# Minibinder mutations against a VapC family toxin

The target was a type II toxin-antitoxin system VapC family toxin from Candidatus Bathyarchaeota archaeon.

Target sequence: MRLVVDASVVAKWFNIEELSNKAVEVKEAFVEGTLELAAPIHIIYEVGNSIWRNTQLREEDAGEAIASLIRIGLHLLAPDMERARRAMEIARLKKTTFYDATYLQAGEELKTPLLTADESQMAAGRGLVKTIHLSEVKL

Starting binder: MSRRDRKRLSRAERRRYLEMFRSIDPELLEAGVELFDRKGPDATEQDVGTLHVRWFVEQLDRAERRR

Computed backbone of the complex, before any changes:
Amino acid sequence: MRLVVDASVVAKWFNIEELSNKAVEVKEAFVEGTLELAAPIHIIYEVGNSIWRNTQLREEDAGEAIASLIRIGLHLLAPDMERARRAMEIARLKKTTFYDATYLQAGEELKTPLLTADESQMAAGRGLVKTIHLSEVKL
Amino acid sequence: MSRRDRKRLSRAERRRYLEMFRSIDPELLEAGVELFDRKGPDATEQDVGTLHVRWFVEQLDRAERRR
Repeated sequence: MRLVVDASVVAKWFNIEELSNKAVEVKEAFVEGTLELAAPIHIIYEVGNSIWRNTQLREEDAGEAIASLIRIGLHLLAPDMERARRAMEIARLKKTTFYDATYLQAGEELKTPLLTADESQMAAGRGLVKTIHLSEVKL
Repeated sequence: MSRRDRKRLSRAERRRYLEMFRSIDPELLEAGVELFDRKGPDATEQDVGTLHVRWFVEQLDRAERRR
């Protein structure tokens, strides 16, 4: 089984908040090898920014957190001309940001559902990519 | 680190964190109980953050050792 994940899910691995338990279930399935996880590479920077804003994390803890995100070994998709063009088409079609559209593009390219905790991302995926809300994921 | 930057947790906040830990992982819950037993009202938000990151790193360490 494979999922595309966005920052709304992955940030919950490091920021203790609502649905962190569901996000950890996803992380554990990935670490055990029963689930594959893919994302656009800029997820690293989006999650890194959420870690940086997190007042619970001291500097060294925040550094360890972002290092751990890289270490966990998500399947990261680099931008290329075709990916970028398609993401731009999706962004205009669905009236999303370019960043959000890259997650939808990844789901489309990989023929893989997008897992998100963001309701607007759920709505944007309608009719384009299967989307699953984090609260409803079955592993 | 300045003591003025610490955010001490109320008793209600400590209980809320333990409930969240319980929903996440039994080892994280155990570590949270130990932290709050040791520090009581001196426990801070930053103590919780450190605990959580250490737990996450330990999980990765274990997974890598099983390879």

All structures and outcomes here are computed predictions, plausible but untested by experiment.

## Trial 1: p.Ala63Arg

The mutation p.Ala63Arg, in the binder's third helix, underperformed the starting design in silico. Alanine had only grazed target Val31, whereas arginine packed against target Val31 and Ile72 and hydrogen-bonded to the target backbone at Arg71 and Ile72. These added contacts did not explain the setback.

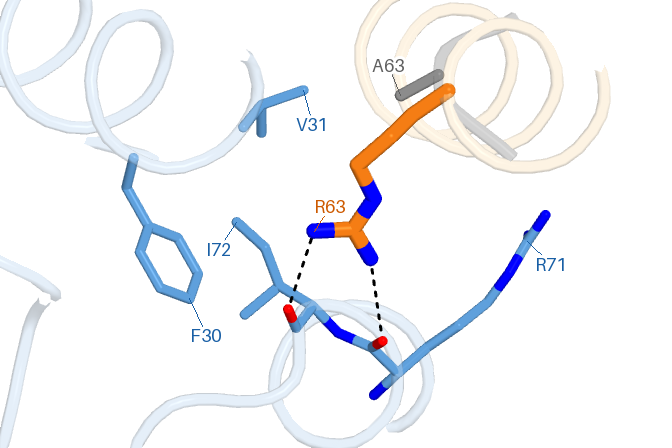
The p.Ala63Arg site near target Val31, Arg71 and Ile72, with the old side chain gray, the new one orange and target residues blue. These views use one predicted model apiece and draw its polar contacts as dashes; the discussion ignores those that don't recur across predictions.

## Trial 2: p.Glu45Gly + p.Leu60Thr

With p.Glu45Gly + p.Leu60Thr, the design was a poorer predicted binder than the incumbent. Glycine gave up most of the glutamate's packing on target Gln56. Leucine had rested on target Ser68, Arg71 and Ile72, but threonine kept only Ile72. Either loss could have mattered, as could glycine's tendency to loosen helices.

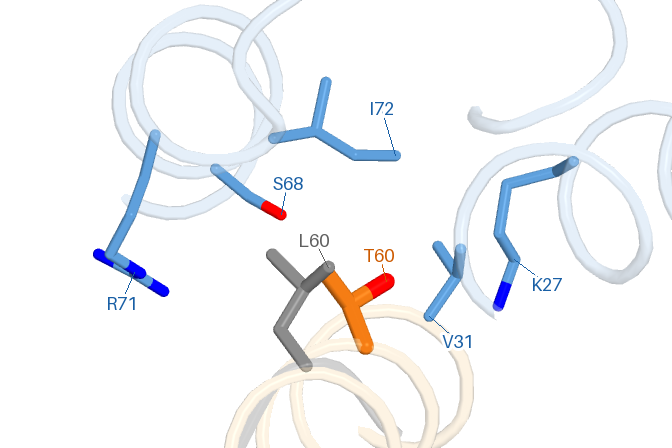
The p.Leu60Thr site with target Ser68, Arg71 and Ile72.

## Trial 3: p.Leu60Val + p.Glu64Ala

The pair p.Leu60Val + p.Glu64Ala performed on a par with the incumbent in silico and was not kept. Valine still packed on target Arg71 and Ile72, while alanine lost the glutamate's salt bridge to Arg71. That bridge seemed dispensable, perhaps because binder Asp61 also paired with this arginine.

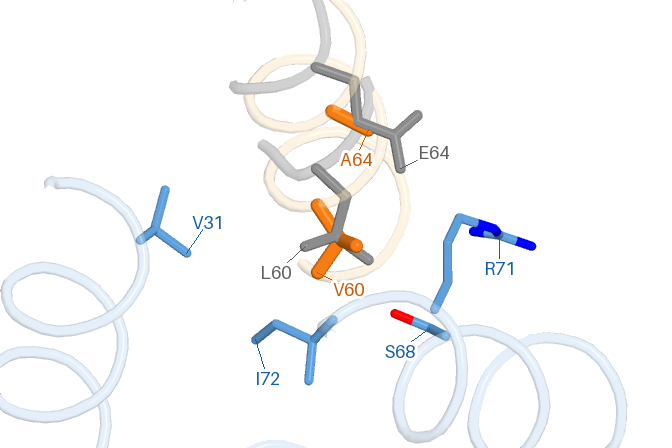
The p.Leu60Val + p.Glu64Ala sites beside target Ser68, Arg71 and Ile72.

## Trial 4: p.Asp61Glu + p.Ala63Arg

Combining p.Asp61Glu + p.Ala63Arg gave a poorer predicted binder. Glutamate preserved the aspartate's salt bridge to target Arg71, and the new arginine packed on target Val31 and paired with target Glu32. Again, attractive contacts did not account for the result.

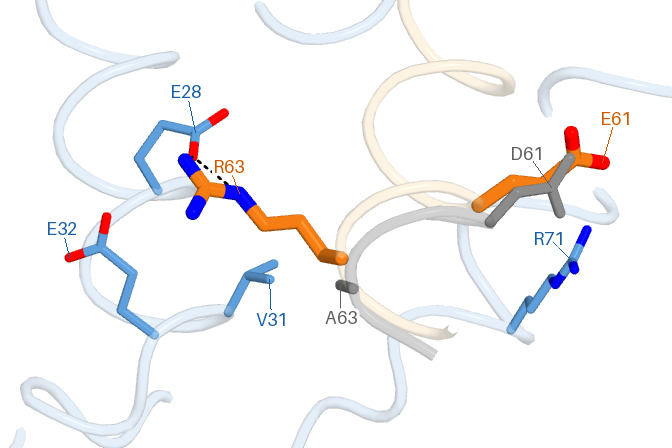
The p.Asp61Glu + p.Ala63Arg sites with target Val31, Glu32 and Arg71.

## Trial 5: p.Phe56Ser + p.Ala63Arg

In silico, p.Phe56Ser + p.Ala63Arg outperformed the incumbent and replaced it. The phenylalanine, in the third helix, had packed against target Trp13, Phe14, Lys27 and Ser68. Serine instead hydrogen-bonded to Lys27 and the Trp13 backbone. Binder Arg63 packed on target Phe30 and Val31, bonded to the Phe30 and Ile72 backbones, and formed a salt bridge with target Glu36.

Since p.Ala63Arg alone had underperformed, serine made the difference, at least alongside that arginine. A small hydroxyl group may have satisfied polar partners that the ring had merely covered.

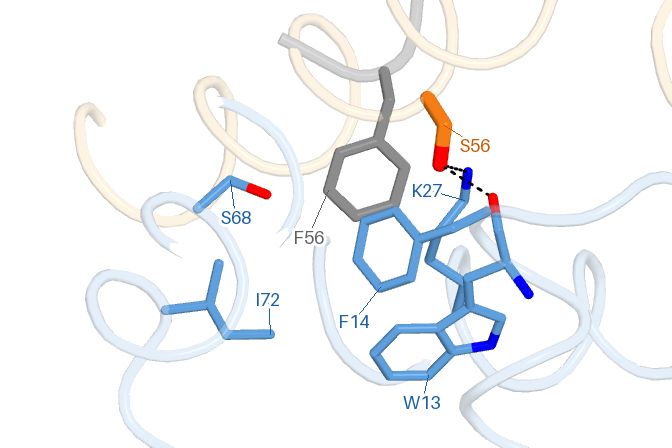
The p.Phe56Ser site with target Trp13, Phe14 and Lys27.

## Trial 6: p.Thr50Ile

The mutation p.Thr50Ile underperformed badly in silico. Threonine had sat lightly against target Gln56, Arg58 and Asp61, and the variant could not be placed reliably on the target. A larger, purely hydrophobic side chain may have been ill suited to those polar neighbors.

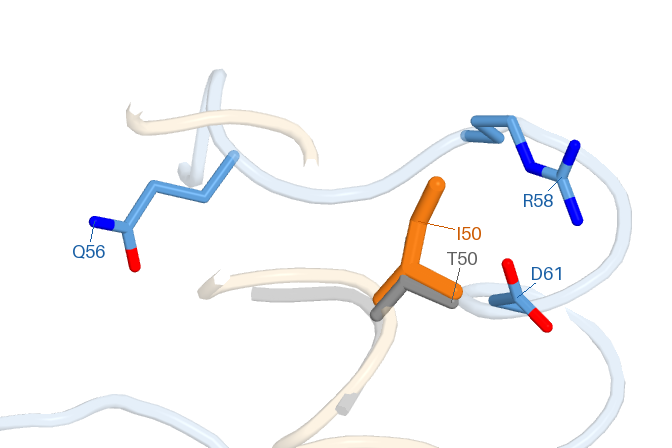
The p.Thr50Ile variant laid onto the earlier pose, near target Gln56, Arg58 and Asp61.

## Trial 7: p.Tyr17Met + p.Ser56Thr

A poorer predicted binder came from p.Tyr17Met + p.Ser56Thr. In the first helix, methionine retained the tyrosine's packing on target Ile16 but lost its hydrogen bond to target Gln56. Threonine kept the serine's bond to the target Trp13 backbone and packed on Trp13 and Phe14, but lost the bond to target Lys27. Either missing bond could have been responsible.

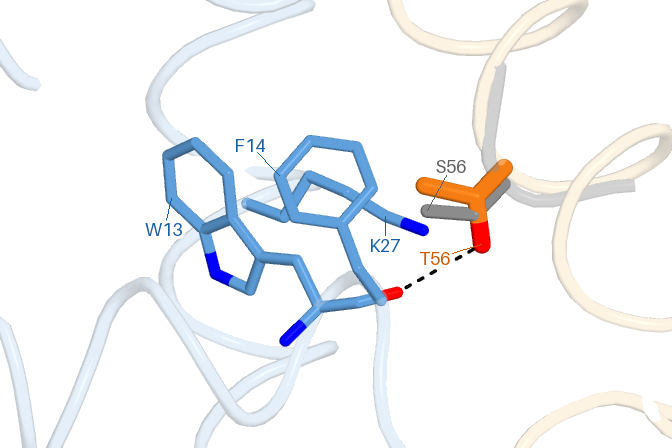
The p.Ser56Thr site with target Trp13, Phe14 and Lys27.

## Trial 8: p.Gln59Lys + p.Arg66Ile

The variant p.Gln59Lys + p.Arg66Ile underperformed in silico. Like the glutamine, the lysine only brushed target Lys27 and Val31, and it merely skimmed target Glu28. Isoleucine lost the arginine's hydrogen bond to the target Glu32 backbone. That loss, or added positive charge near Lys27, might explain the decline.

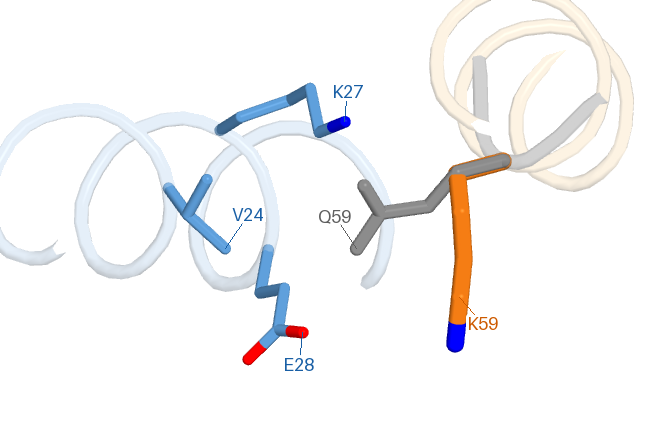
The p.Gln59Lys site near target Val24, Lys27 and Glu28.

## Trial 9: p.Met20Ala + p.Arg62Trp

Introducing p.Met20Ala + p.Arg62Trp made a poorer predicted binder. Alanine barely reached target Ile16, against which the first-helix methionine had packed. Tryptophan settled on target Val31, which arginine had only grazed. Uncovering hydrophobic Ile16 was a plausible cost, although the two mutations were not separated.

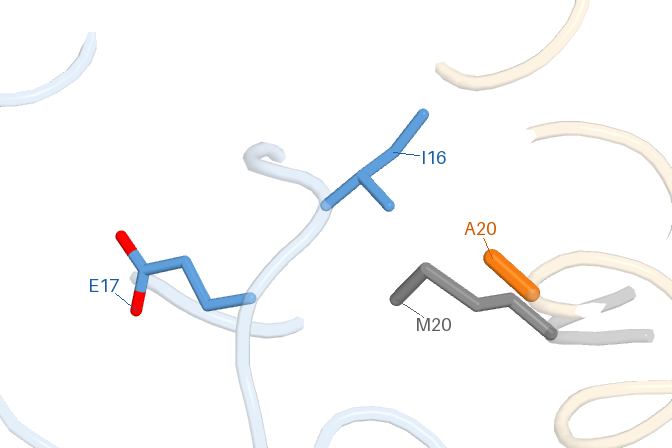
The p.Met20Ala site beside target Ile16 and Glu17.

## Trial 10: p.Glu45Asp + p.Leu60Thr

The design carrying p.Glu45Asp + p.Leu60Thr was a better predicted binder and became the incumbent. Aspartate packed on target Gln56, where glutamate had hydrogen-bonded. Leucine had by now been lying against target Trp13, Phe14, Lys27 and Ile72. Threonine kept Ile72 and hydrogen-bonded to Lys27, as did the backbone of binder Ser56.

Threonine offers both a methyl and a hydroxyl group, which probably suited this mixed surface. It had underperformed in trial 2, but there it accompanied binder Gly45 and Phe56. Neither mutation could be credited alone.

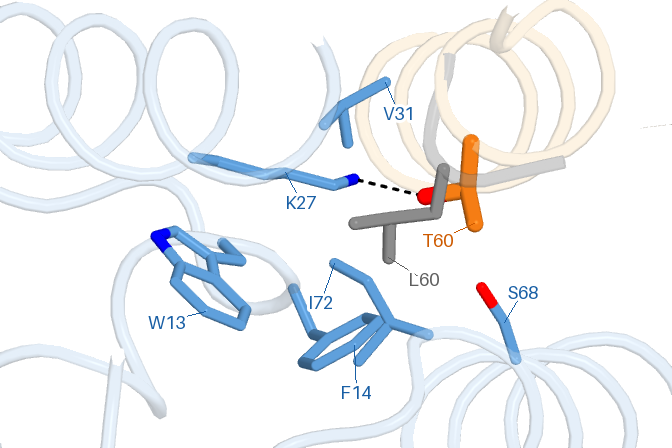
The p.Leu60Thr site with target Trp13, Phe14, Lys27 and Ile72.

## Trial 11: p.Tyr17Arg + p.Val53Ile

With p.Tyr17Arg + p.Val53Ile, the design was a far poorer predicted binder. Tyrosine had engaged target Ile16 and Gln56, and valine had packed on target Phe14, Leu57 and Asp61. No dependable pose emerged, so the new contacts were unknown. Replacing an aromatic ring with a charge and enlarging a packed side chain were both possible causes.

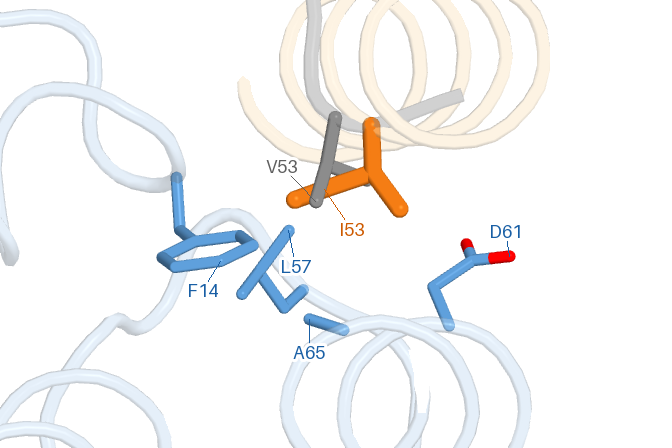
The p.Val53Ile site with target Phe14, Leu57, Asp61 and Ala65.

## Trial 12: p.Asp45Gly

On its own, p.Asp45Gly underperformed by a wide margin in silico. Aspartate had packed on target Gln56, and the variant had no trustworthy pose. Both designs with glycine here had fared worse, suggesting that a side chain was needed for that contact or to steady the third helix.

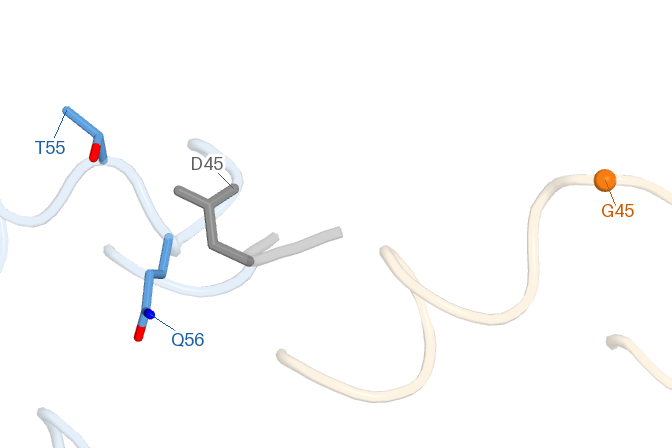
The p.Asp45Gly variant laid onto the earlier pose, beside target Thr55 and Gln56.

## Trial 13: p.Asp61Glu

The single mutation p.Asp61Glu yielded a poorer predicted binder. The aspartate's salt bridge to target Arg71 faded to a glancing contact, and binder Arg54 lost its bridge to the target's own Asp61. Glutamate had kept the Arg71 bridge in trial 4, also an underperformer, so its extra length may have disturbed the fit more generally.

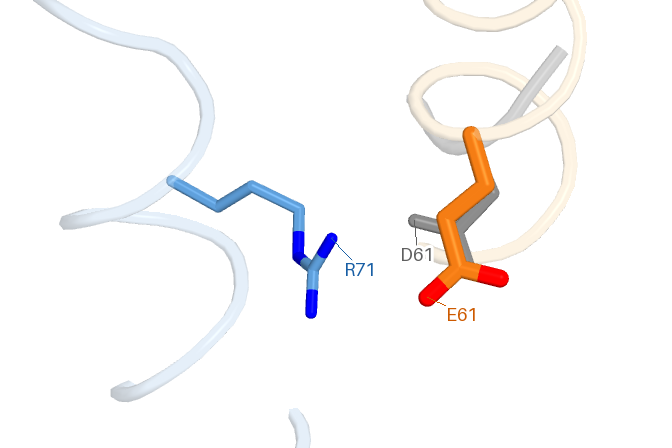
The p.Asp61Glu site facing target Arg71.

## Trial 14: p.Val53Ile

Tested alone, p.Val53Ile underperformed in silico. Isoleucine kept the valine's packing on target Phe14, Leu57 and Asp61 and added target Ala65, but binder Arg54 lost its salt bridge to target Asp61. The extra bulk may have nudged the helix. The milder decline than in trial 11 suggested that p.Tyr17Arg had added harm there.

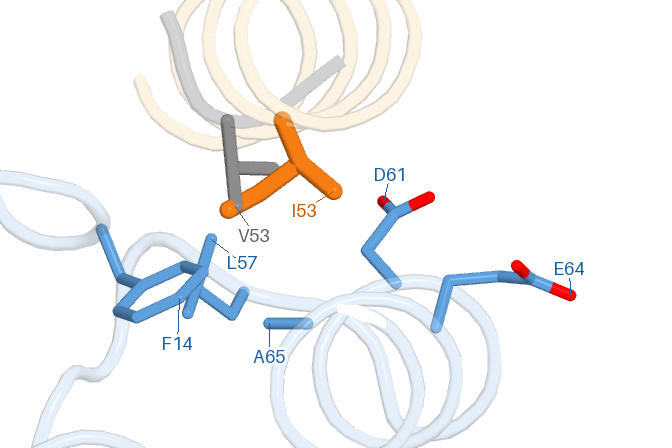
The p.Val53Ile site among target Phe14, Leu57, Asp61 and Ala65.

## Trial 15: p.His52Tyr

The mutation p.His52Tyr outperformed the incumbent in silico and was carried forward. Histidine had packed on target Phe14, Asn15 and Ile16 and hydrogen-bonded to the Phe14 backbone. Tyrosine kept that packing, added target Trp13, and bonded to the target Lys12 backbone instead. Its longer aromatic side chain probably filled this site better while still offering a polar tip.

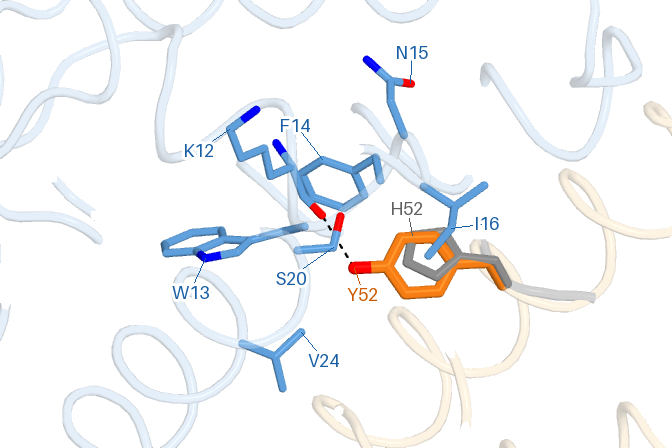
The p.His52Tyr site with target Lys12, Trp13, Phe14, Asn15 and Ile16.

## Trial 16: p.Asp5Ala

The mutation p.Asp5Ala left predicted binding essentially unchanged, and the incumbent stayed. Aspartate, in a loop near the binder's N terminus, had made no lasting target contact. Alanine packed on target Thr55, apparently too peripheral a contact to matter.

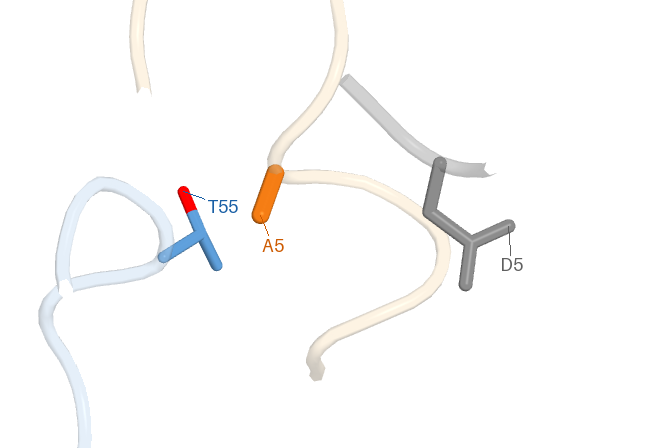
The p.Asp5Ala site near target Thr55, with the old binder laid onto the new pose.

## The resulting design

The best design came from trial 15 and carried p.Glu45Asp + p.His52Tyr + p.Phe56Ser + p.Leu60Thr + p.Ala63Arg. It was a far better predicted binder than the start, with a confidently modelled interface.

Final binder: MSRRDRKRLSRAERRRYLEMFRSIDPELLEAGVELFDRKGPDATDQDVGTLYVRWSVEQTDRRERRR

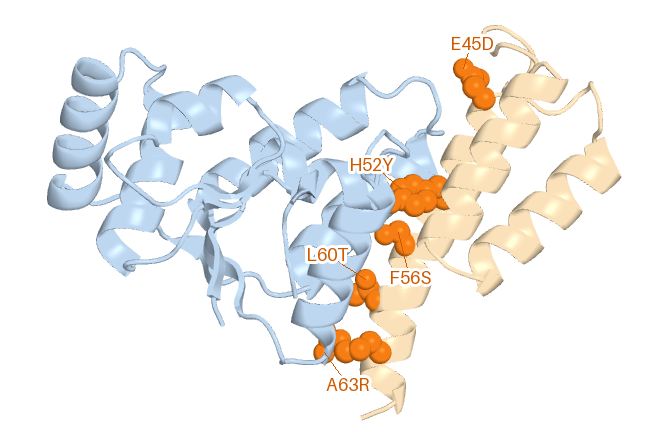
The whole final complex, with the target pale blue, the binder pale orange and side chains that differ from the start as orange spheres.

## What this target wants from a binder

The predictions favored a third helix matched to the target in both size and polarity. Binder position 52 suited a hydroxyl-bearing aromatic lying along target residues Lys12 to Ile16. Small hydroxyl side chains, binder Ser56 and Thr60, bonded to target Lys27, with the serine also engaging the Trp13 backbone. Binder position 53 preferred compact valine against target Phe14 and Leu57, and position 61 preferred aspartate opposite target Arg71. On the first helix, the models favored keeping Tyr17 and Met20 over target Ile16, though neither was tested alone.

The predictions argued against glycine at binder position 45, where aspartate met target Gln56, and against isoleucine at 50 or 53, glutamate at 61 and arginine at 17. Extra contacts were no guarantee of better predicted binding: binder Arg63 made several, yet appeared in an improved design only alongside Ser56.